The target is a Fis family transcriptional regulator from Gammaproteobacteria.

Target sequence: MANKLTLNMRKTDKKLDNTIRSSLTDVCEQALKDIDGFQWLTHLVNYDDYPKSLKVVCVFDTNQNLNNYLESDENQSIESLIHSEFQATDIKLKRIAEHIAYDSEEACHQQHNGNWAIRLG

Starting nanobody (VHH), numbered sequentially along the chain: QVQLQESGGGLVQPGGSLRLSCAASGFTLSSYSMYWVRQAPEKGLEWVSTILSKKGKTYYADSVKGRFTVSRDNAKNTLYLQMNSLKPEDAAQYYCAKRPPHQEPDDYDYRGQGTQVTVSS

Backbone model:
Amino acid sequence: MANKLTLNMRKTDKKLDNTIRSSLTDVCEQALKDIDGFQWLTHLVNYDDYPKSLKVVCVFDTNQNLNNYLESDENQSIESLIHSEFQATDIKLKRIAEHIAYDSEEACHQQHNGNWAIRLG
Amino acid sequence: QVQLQESGGGLVQPGGSLRLSCAASGFTLSSYSMYWVRQAPEKGLEWVSTILSKKGKTYYADSVKGRFTVSRDNAKNTLYLQMNSLKPEDAAQYYCAKRPPHQEPDDYDYRGQGTQVTVSS
């Protein structure tokens, strides 16, 4: 089930959402190359509370690989990728790290039977 | 151009086996997480199995766990679903789906046309 924002989303919100998707697609493609265990990402946002509500959820394959990343010296790599892409597309966030969440396929399988819509809903 | 083509469906007796194939073109199959999903008449899409990118960890719906096995052959750029001990409730149109780089939760829109599995009563 895709991002279920209402069909009545404002034209300016739709344009911003498309920009975020394009920027994050580029982030995801680079992270797949650079970061062991990284799988995919998505964004969640309430445009009535933008930019505070913007969350980028970065999903790893296993809990172990996620923990290895978070404990590593390279644990800001995804943040740096997102920052660089958002800067290039004029998306301004005050503290980028507060907009990033991490999760895993293993955790989703264990807790929500692999159903990401329920887990992220 | 990303294309997925499922094959290998057919009519089988309860307890029988089938092996489905999903030939991928336009992308390297092992670089993305791949799904098997199915749709019975008048029902929505049901997630069946996931194989994650690169290392290929697999996950299964409870209804098929122990009976179905997802795998891939990277040299042939082909995904497989081995279905054993088939039951009447497994009858459905089966699709393979590519996880997009930036994913909406449960987004199965990048799929082929499917292959029909019929289990005789």
């Amino acid at each position: 089930m895709a991002n279920k924002l209402t069909l009545n989303m404002r034209k300016t919100d739709k344009k911003l959402d498309n920009t975020i998707r394009s920027s994050l697609t580029d982030v995801c493609e680079q992270a797949l190359k650079d970061i062991d265990g990284f799988q995919w990402l998505t964004h969640l946002v309430n445009y009535d509370d933008y930019p505070k509500s913007l969350k980028v959820v970065c999903v790893f394959d296993t809990n172990q690989n996620l923990n290895n990343y978070l404990e590593s010296d390279e644990n800001q790599s995804i943040e740096s990728l997102i920052h660089s892409e958002f800067q290039a597309t004029d998306i301004k966030l005050k503290r980028i790290a507060e907009h990033i969440a991490y999760d895993s396929e293993e955790a989703c399988h264990q807790q929500h039977n692999g159903n990401w819509a329920i887990r992220l809903g | 151009q990303v294309q997925l083509q499922e094959s290998g469906g057919g009519l089988v007796q309860p307890g029988g086996s089938l092996r489905l194939s999903c030939a991928a073109s336009g992308f390297t199959l092992s670089s993305y997480s791949m799904y098997w999903v199915r749709q019975a008449p008048e029902k929505g899409l049901e997630w069946v199995s996931t194989i994650l990118s690169k290392k290929g960890k697999t996950y299964y719906a409870d209804s098929v766990k122990g009976r179905f096995t997802v795998s891939r052959d990277n040299a042939k750029n082909t995904l497989y679903l081995q279905m054993n001990s088939l039951k009447p409730e497994d009858a459905a149109q089966y699709y393979c789906a590519k996880r997009p780089p930036h994913q909406e939760p449960d987004d199965y829109d990048y799929r082929g046309q499917g292959t029909q599995v019929t289990v005789s009563s």

All structures described here, and every gain, loss or neutral effect, were computed rather than measured.

## Variant 1: Y32F

The CDR1 edit Y32F was computed to be unfavorable. Binder Y32 had no consistent contact with the target, yet without its hydroxyl the nanobody could not be placed with confidence. The contacts did not explain this result, and the starting sequence remained the working design.

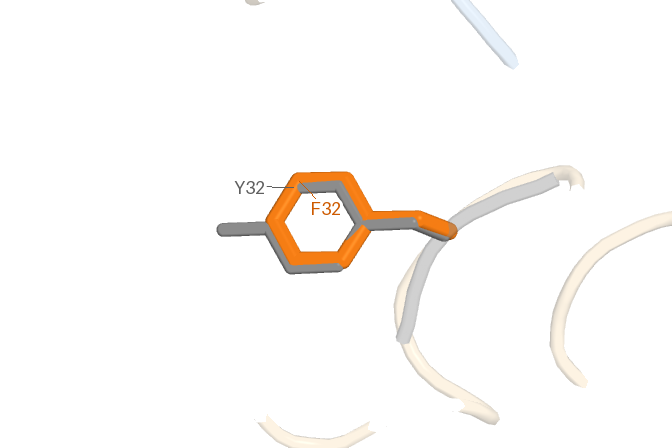
Y32F overlaid on the earlier pose, with the old side chain gray and the new one orange; target residues, blue in close-ups, are too distant to appear. Each close-up shows one of several predicted models, with close polar atoms joined by dashes; only those that persist from model to model count as bonds in the text.

## Variant 2: Q103S

Q103S, in CDR3, was predicted to be highly advantageous and entered the working design. Serine kept the hydrogen bond from its backbone to target T42, packed against target W40 and formed a main-chain hydrogen bond with target L41. Binder P101 also reached target L32. The shorter side chain probably let the loop settle against the target's strand, close enough for the backbones to pair.

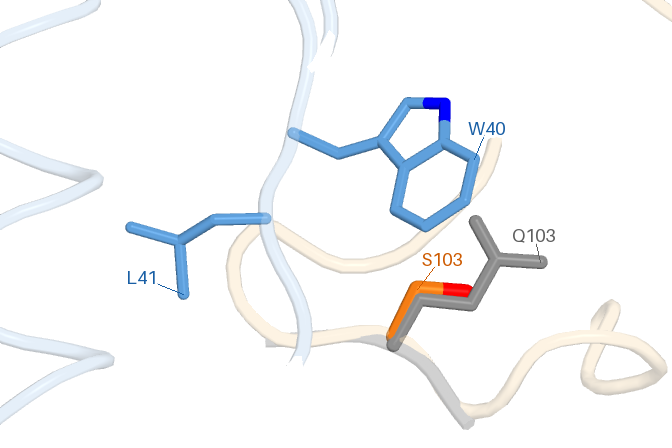
Q103S with target W40 and L41.

## Variant 3: L52H

With L52H in CDR2, the variant was far inferior by the score and was dropped. Leucine had rested against target E105 and E106, whereas histidine hydrogen-bonded to the backbone of target F38 in a shifted pose. CDR3 gained contacts with target H43 and L120, but binder S31 and S33 lost their backbone bonds to target Q39, and binder T50 lost its bond to target H109. The polar ring may have drawn the binder away from these anchors.

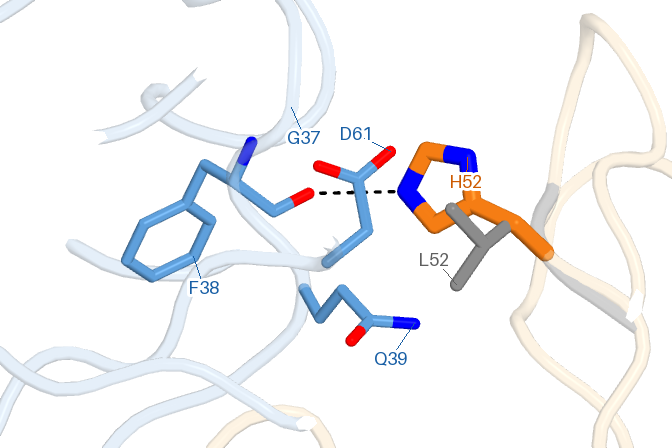
L52H, with the old binder overlaid on the new pose, beside target G37, F38, Q39 and D61.

## Variant 4: T50L

The CDR2 edit T50L was expected to hurt severely and was not kept. Threonine had both packed against target H109 and hydrogen-bonded to it. Leucine, larger and without a hydroxyl, only grazed target E105. The salt bridge from binder K54 to target D36 and the packing of binder S103 on target W40 also disappeared, suggesting that a poor fit here disturbed the wider interface.

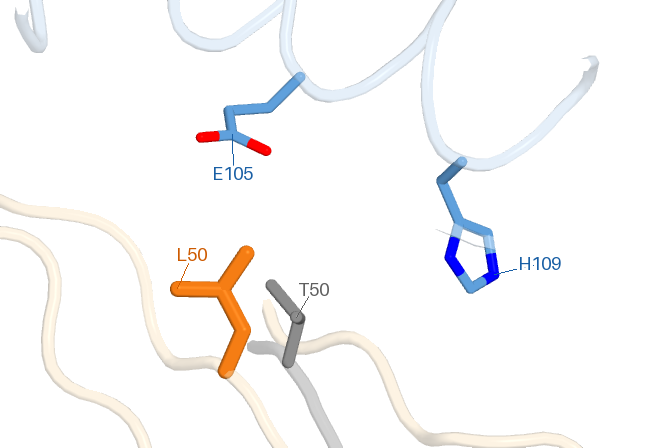
T50L with target E105 and H109.

## Variant 5: S53I and P101N

Together, S53I in CDR2 and P101N in CDR3 were computed to be unfavorable, leaving the working design unchanged. Position 53 traded its hydrogen bond to target D61 for contacts with target Q39. N101 kept proline's contacts except the packing on target E29. The pose shifted, and although CDR2 found new contacts, binder S31 and S33 lost their backbone bonds to Q39 and binder Y35 lost its bond to target E105. Either edit could have been responsible.

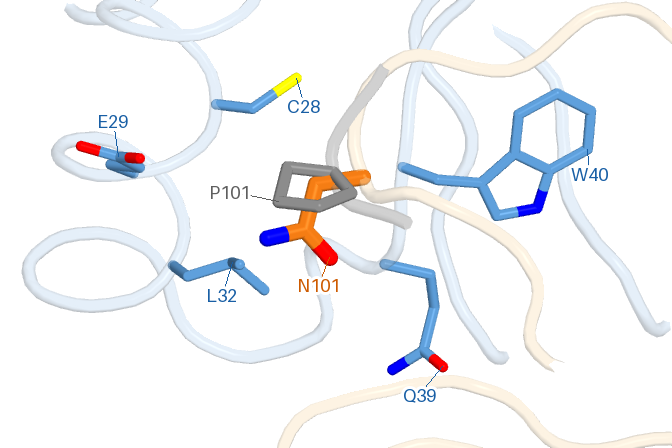
P101N among target C28, E29, L32, Q39 and W40.

## Variant 6: Y32F and H102V

Combining Y32F in CDR1 with H102V in CDR3 gave a variant that was superior by the score, and both edits were carried forward. Binder residue 32 now lay against target L32 with either ring. Valine gave up histidine's hydrogen bonds to target R21 and H43 but stayed against target L24, T25 and L41, while binder P101 lost contact with target L32.

A compact nonpolar side chain plausibly suited that largely hydrophobic patch. Still, neither edit was isolated in this background, since the earlier test of Y32F preceded Q103S.

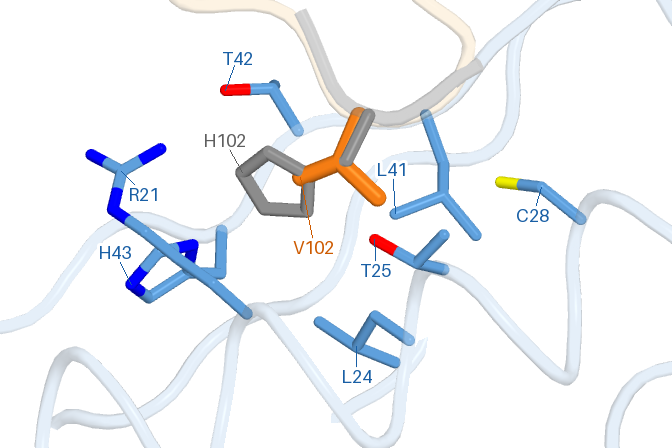
H102V among target R21, L24, T25, L41 and H43.

## Variant 7: S53N

S53N, in CDR2, was predicted to be damaging, so serine stayed. Its hydroxyl had hydrogen-bonded to target D61, while asparagine only brushed target Q39. Polarity alone was apparently insufficient, and the longer amide may have fitted poorly where serine sat.

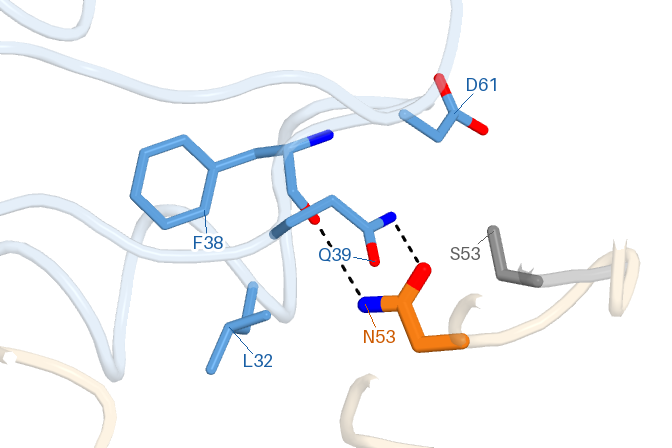
S53N with target L32, F38, Q39 and D61.

## Variant 8: S31R and P100G

The pair S31R in CDR1 and P100G in CDR3 was computed to be favorable and joined the working design. R31 preserved the backbone bond to target Q39 and added a hydrogen bond to the backbone of target L32, a natural role for a long hydrogen-bond donor. Position 100 hardly met target W40 before or after. The gain could have come from the new bond, from a more flexible CDR3, or from both.

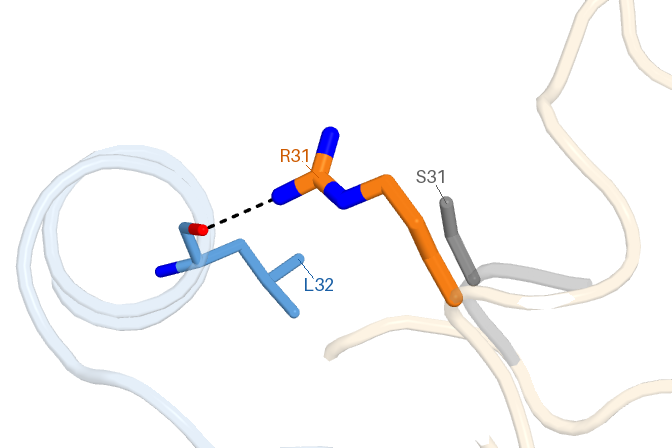
S31R beside target L32.

## Variant 9: S53K and R99F

S53K in CDR2 with R99F in CDR3 was predicted to be severely damaging, and neither was retained. Serine had bonded to target D61 and arginine had lain against target W40, but the variant had no reliable modelled placement. Lysine near an aspartate and phenylalanine near a tryptophan are reasonable pairings in principle, so size or geometry may have been the obstacle at either site.

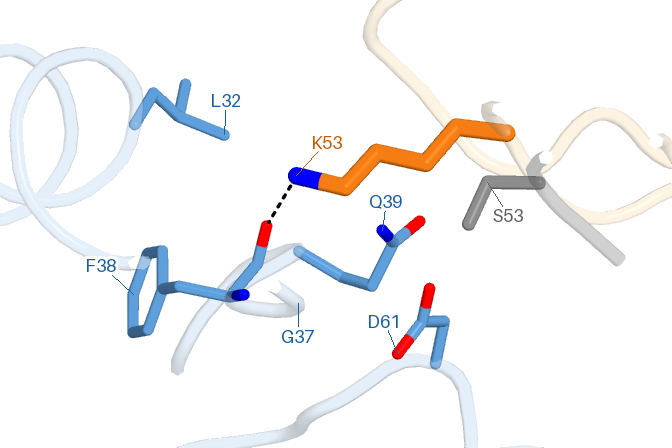
S53K with target L32, G37, F38, Q39 and D61.

## Variant 10: Y59I and D106N

The variant carrying Y59I in CDR2 and D106N in CDR3 was far inferior by the score and was set aside. I59 still packed against target H109, and binder residue 106 remained at the fringe of target A117. Framework W47 gained contact with target G114, but binder T50 lost its hold on H109 and binder R31 lost its backbone bond to target Q39. These indirect losses may explain the result, though they could not be assigned to either edit.

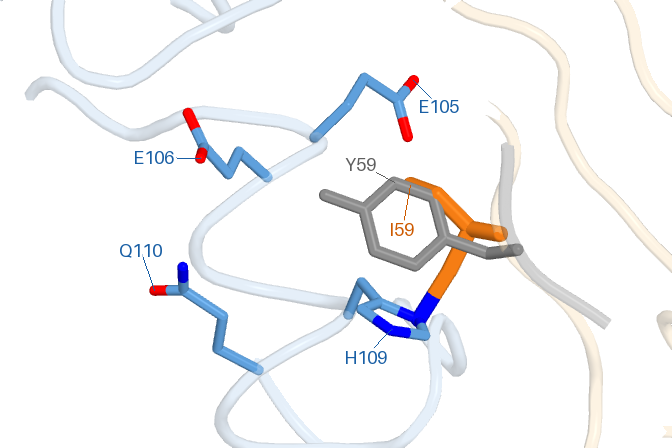
Y59I with target E105, E106, H109 and Q110.

## Variant 11: S33A and V102H

S33A in CDR1 and the reversion V102H in CDR3 were predicted to be tolerated, with too little change to replace the working design. Alanine lost the side-chain hydrogen bond to target Q39, kept the backbone one and touched target E105. Histidine recovered its bonds to target R21 and H43, and binder P101 reached target E29. The edits may each have been neutral or may have offset one another.

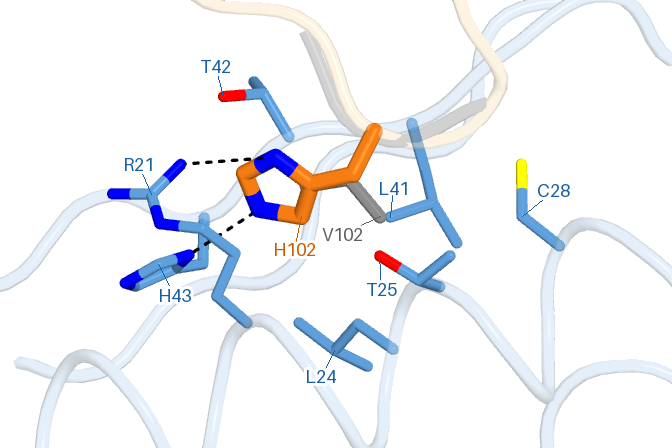
V102H among target R21, L24, L41, T42 and H43.

## Variant 12: K54D and K57G

The CDR2 edits K54D and K57G were expected neither to help nor to hurt, and were not adopted. The lysines had formed salt bridges with target D36 and E106, respectively. Neither replacement held a lasting contact, although binder Y59 gained packing on target Q110. The bridges probably contributed little, as is common where water competes for charged groups.

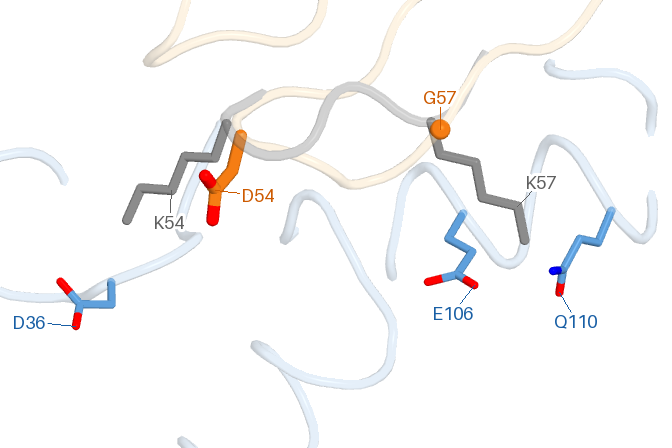
K54D and K57G with target D36, E106 and Q110.

## Variant 13: S53G

By the score, S53G in CDR2 was about level with the working design, which kept serine. Glycine gave up the hydrogen bond to target D61 and scarcely reached that residue. The bond therefore seemed dispensable, suggesting that the earlier S53N penalty arose more from added bulk than from losing it.

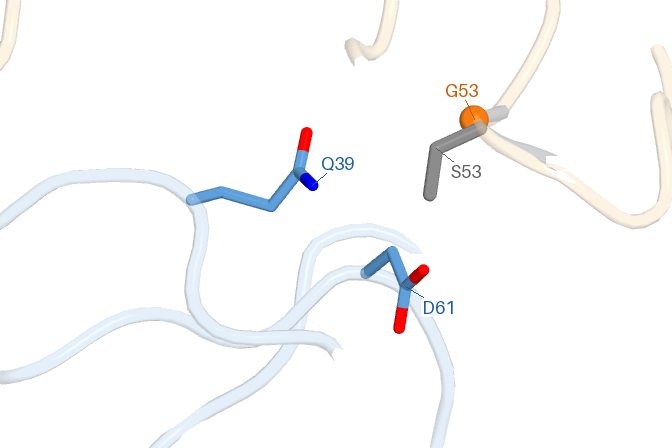
S53G with target Q39 and D61.

## Variant 14: T50N and P101I

T50N in CDR2 plus P101I in CDR3 was computed to be strongly unfavorable and was discarded. Isoleucine kept the contacts with target C28 and L41 and added packing on target E29 and L32. Asparagine, like leucine before it, lost target H109 and only skimmed target E105. That parallel pointed to position 50, although a cost from replacing the proline could not be excluded.

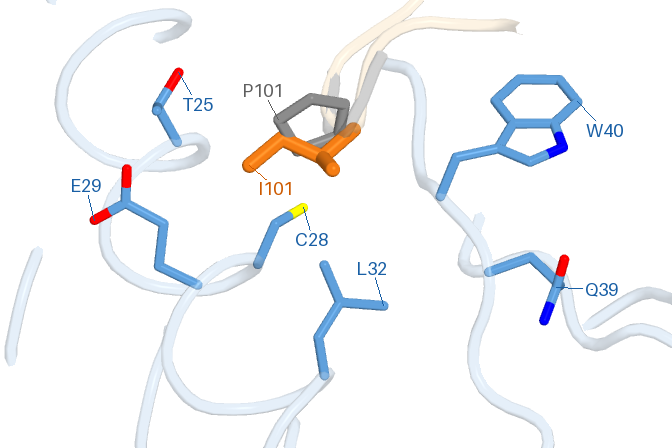
P101I among target T25, C28, E29 and L32.

## Variant 15: S33T and P105Y

The combination of S33T in CDR1 and P105Y in CDR3 was predicted to be tolerated, without displacing the working design. Threonine preserved serine's hydrogen bonding to target Q39 and added packing on target E105. Tyrosine kept proline's contacts with target T42, W116 and A117 and extended to target N3, W40, L44 and L120. There seemed to be room for a large ring, but the broader contact brought no net benefit in this pairing.

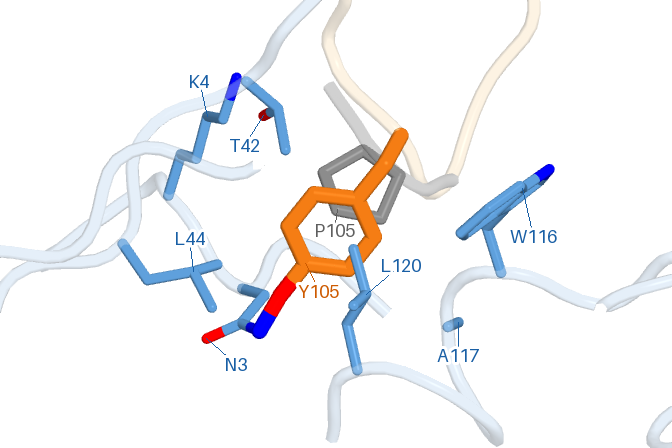
P105Y among target N3, T42, L44, W116, A117 and L120.

## Variant 16: L52I and S103F

L52I in CDR2 and S103F in CDR3 were together expected to hurt greatly, and neither was kept. Isoleucine stayed on target E105 but exchanged target E106 for D61. Phenylalanine retained serine's contacts along the target strand. Binder R99 gained a salt bridge to target E105, while binder V102 lost contact with target R21. These modest changes did not explain so large a penalty; strain from branching at 52 or bulk at 103 was possible.

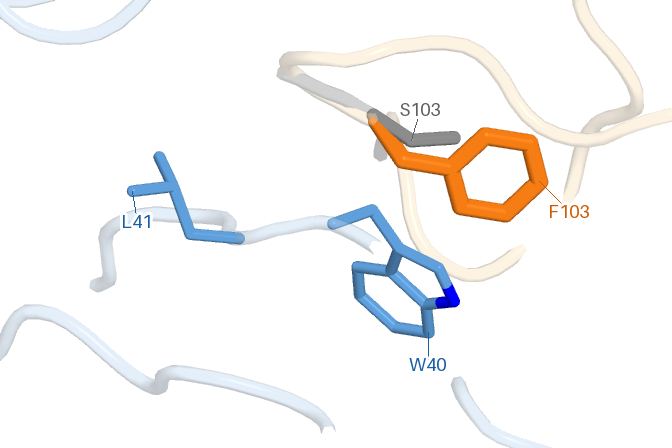
S103F with target W40 and L41.

## Variant 17: S53F and S103P

With S53F in CDR2 and S103P in CDR3, the variant was far inferior by the score and was rejected. Proline, which has no amide hydrogen, lost the main-chain bond with target L41. Phenylalanine left target D61 for target L32, F38 and Q39. Despite new packing elsewhere, binder R31 lost its bonds to target L32 and Q39, and binder F32 came away from target L32. Crowding of CDR1 and weaker strand pairing were both plausible causes.

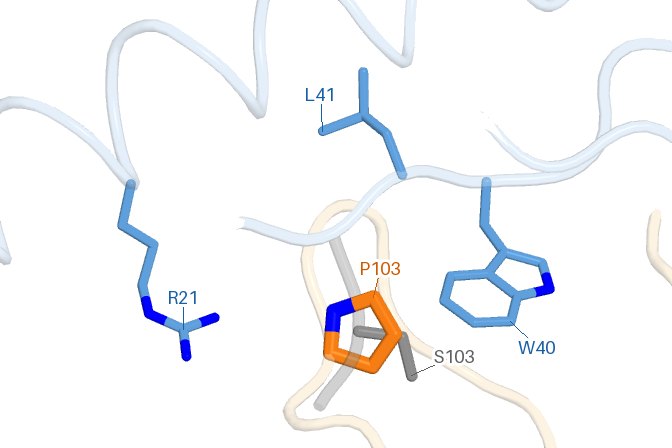
S103P with target R21, W40 and L41.

## Variant 18: R99G

The CDR3 edit R99G was predicted to be highly damaging, so arginine remained. It had packed against target W40, and with glycine the complex could not be modelled with confidence. The long side chain may have both covered the tryptophan and supported the shape of the loop.

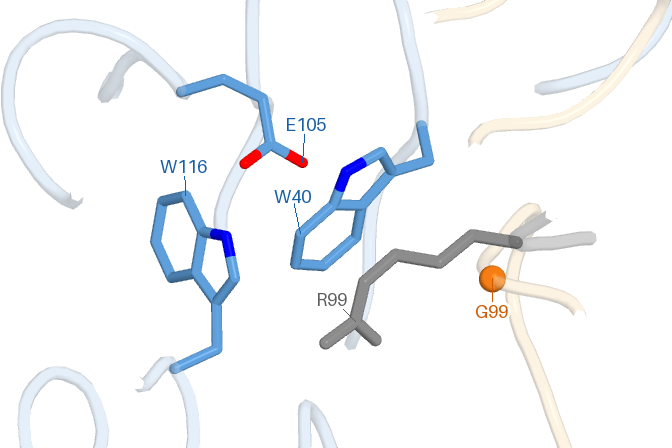
R99G with target W40, E105 and W116.

## The resulting design and what the predictions favored

The best design carried S31R, Y32F, P100G, H102V and Q103S. It was far superior to the start by the score, and its interface was predicted with confidence.

Final sequence: QVQLQESGGGLVQPGGSLRLSCAASGFTLSRFSMYWVRQAPEKGLEWVSTILSKKGKTYYADSVKGRFTVSRDNAKNTLYLQMNSLKPEDAAQYYCAKRGPVSEPDDYDYRGQGTQVTVSS

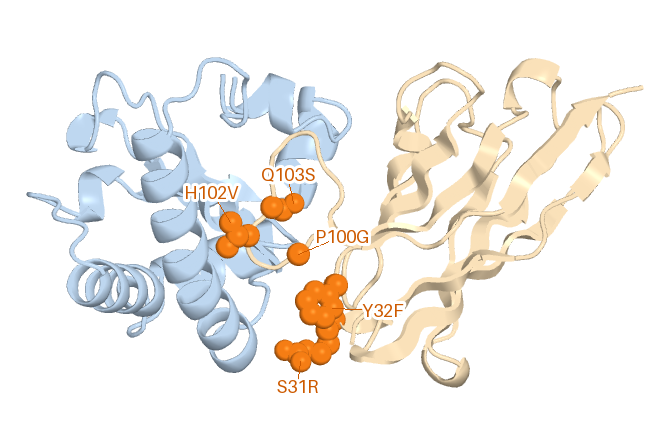
The whole final complex, with the target pale blue, the binder pale orange and side chains that differ from the start as orange spheres.

The predictions favored a CDR3 lying closely along target W40, L41 and T42, held by the backbones of binder residues 101 and 103. Small serine at 103 gave the only gain traceable to a single edit; glutamine was much poorer, as were paired edits containing phenylalanine or proline there. Binder R99 against target W40 was worth preserving. Valine at 102 suited target L24, T25 and L41, although histidine remained plausible.

In CDR2, the predictions favored threonine at 50 for bonding to target H109, leucine at 52 against target E105 and E106, and serine or glycine at 53. Every variant with a larger residue at 53, or any replacement at 50 or 52, fared worse. In CDR1, they favored backbone bonds from residues 31 and 33 to target Q39, with binder R31 and F32 meeting target L32.

Binder positions 33, 54, 57 and 105 looked more permissive, though each was changed only in a paired edit. Overall, the predictions favored preserving the strand pairing and the anchors on target Q39 and H109, and avoiding extra packing gained at their expense.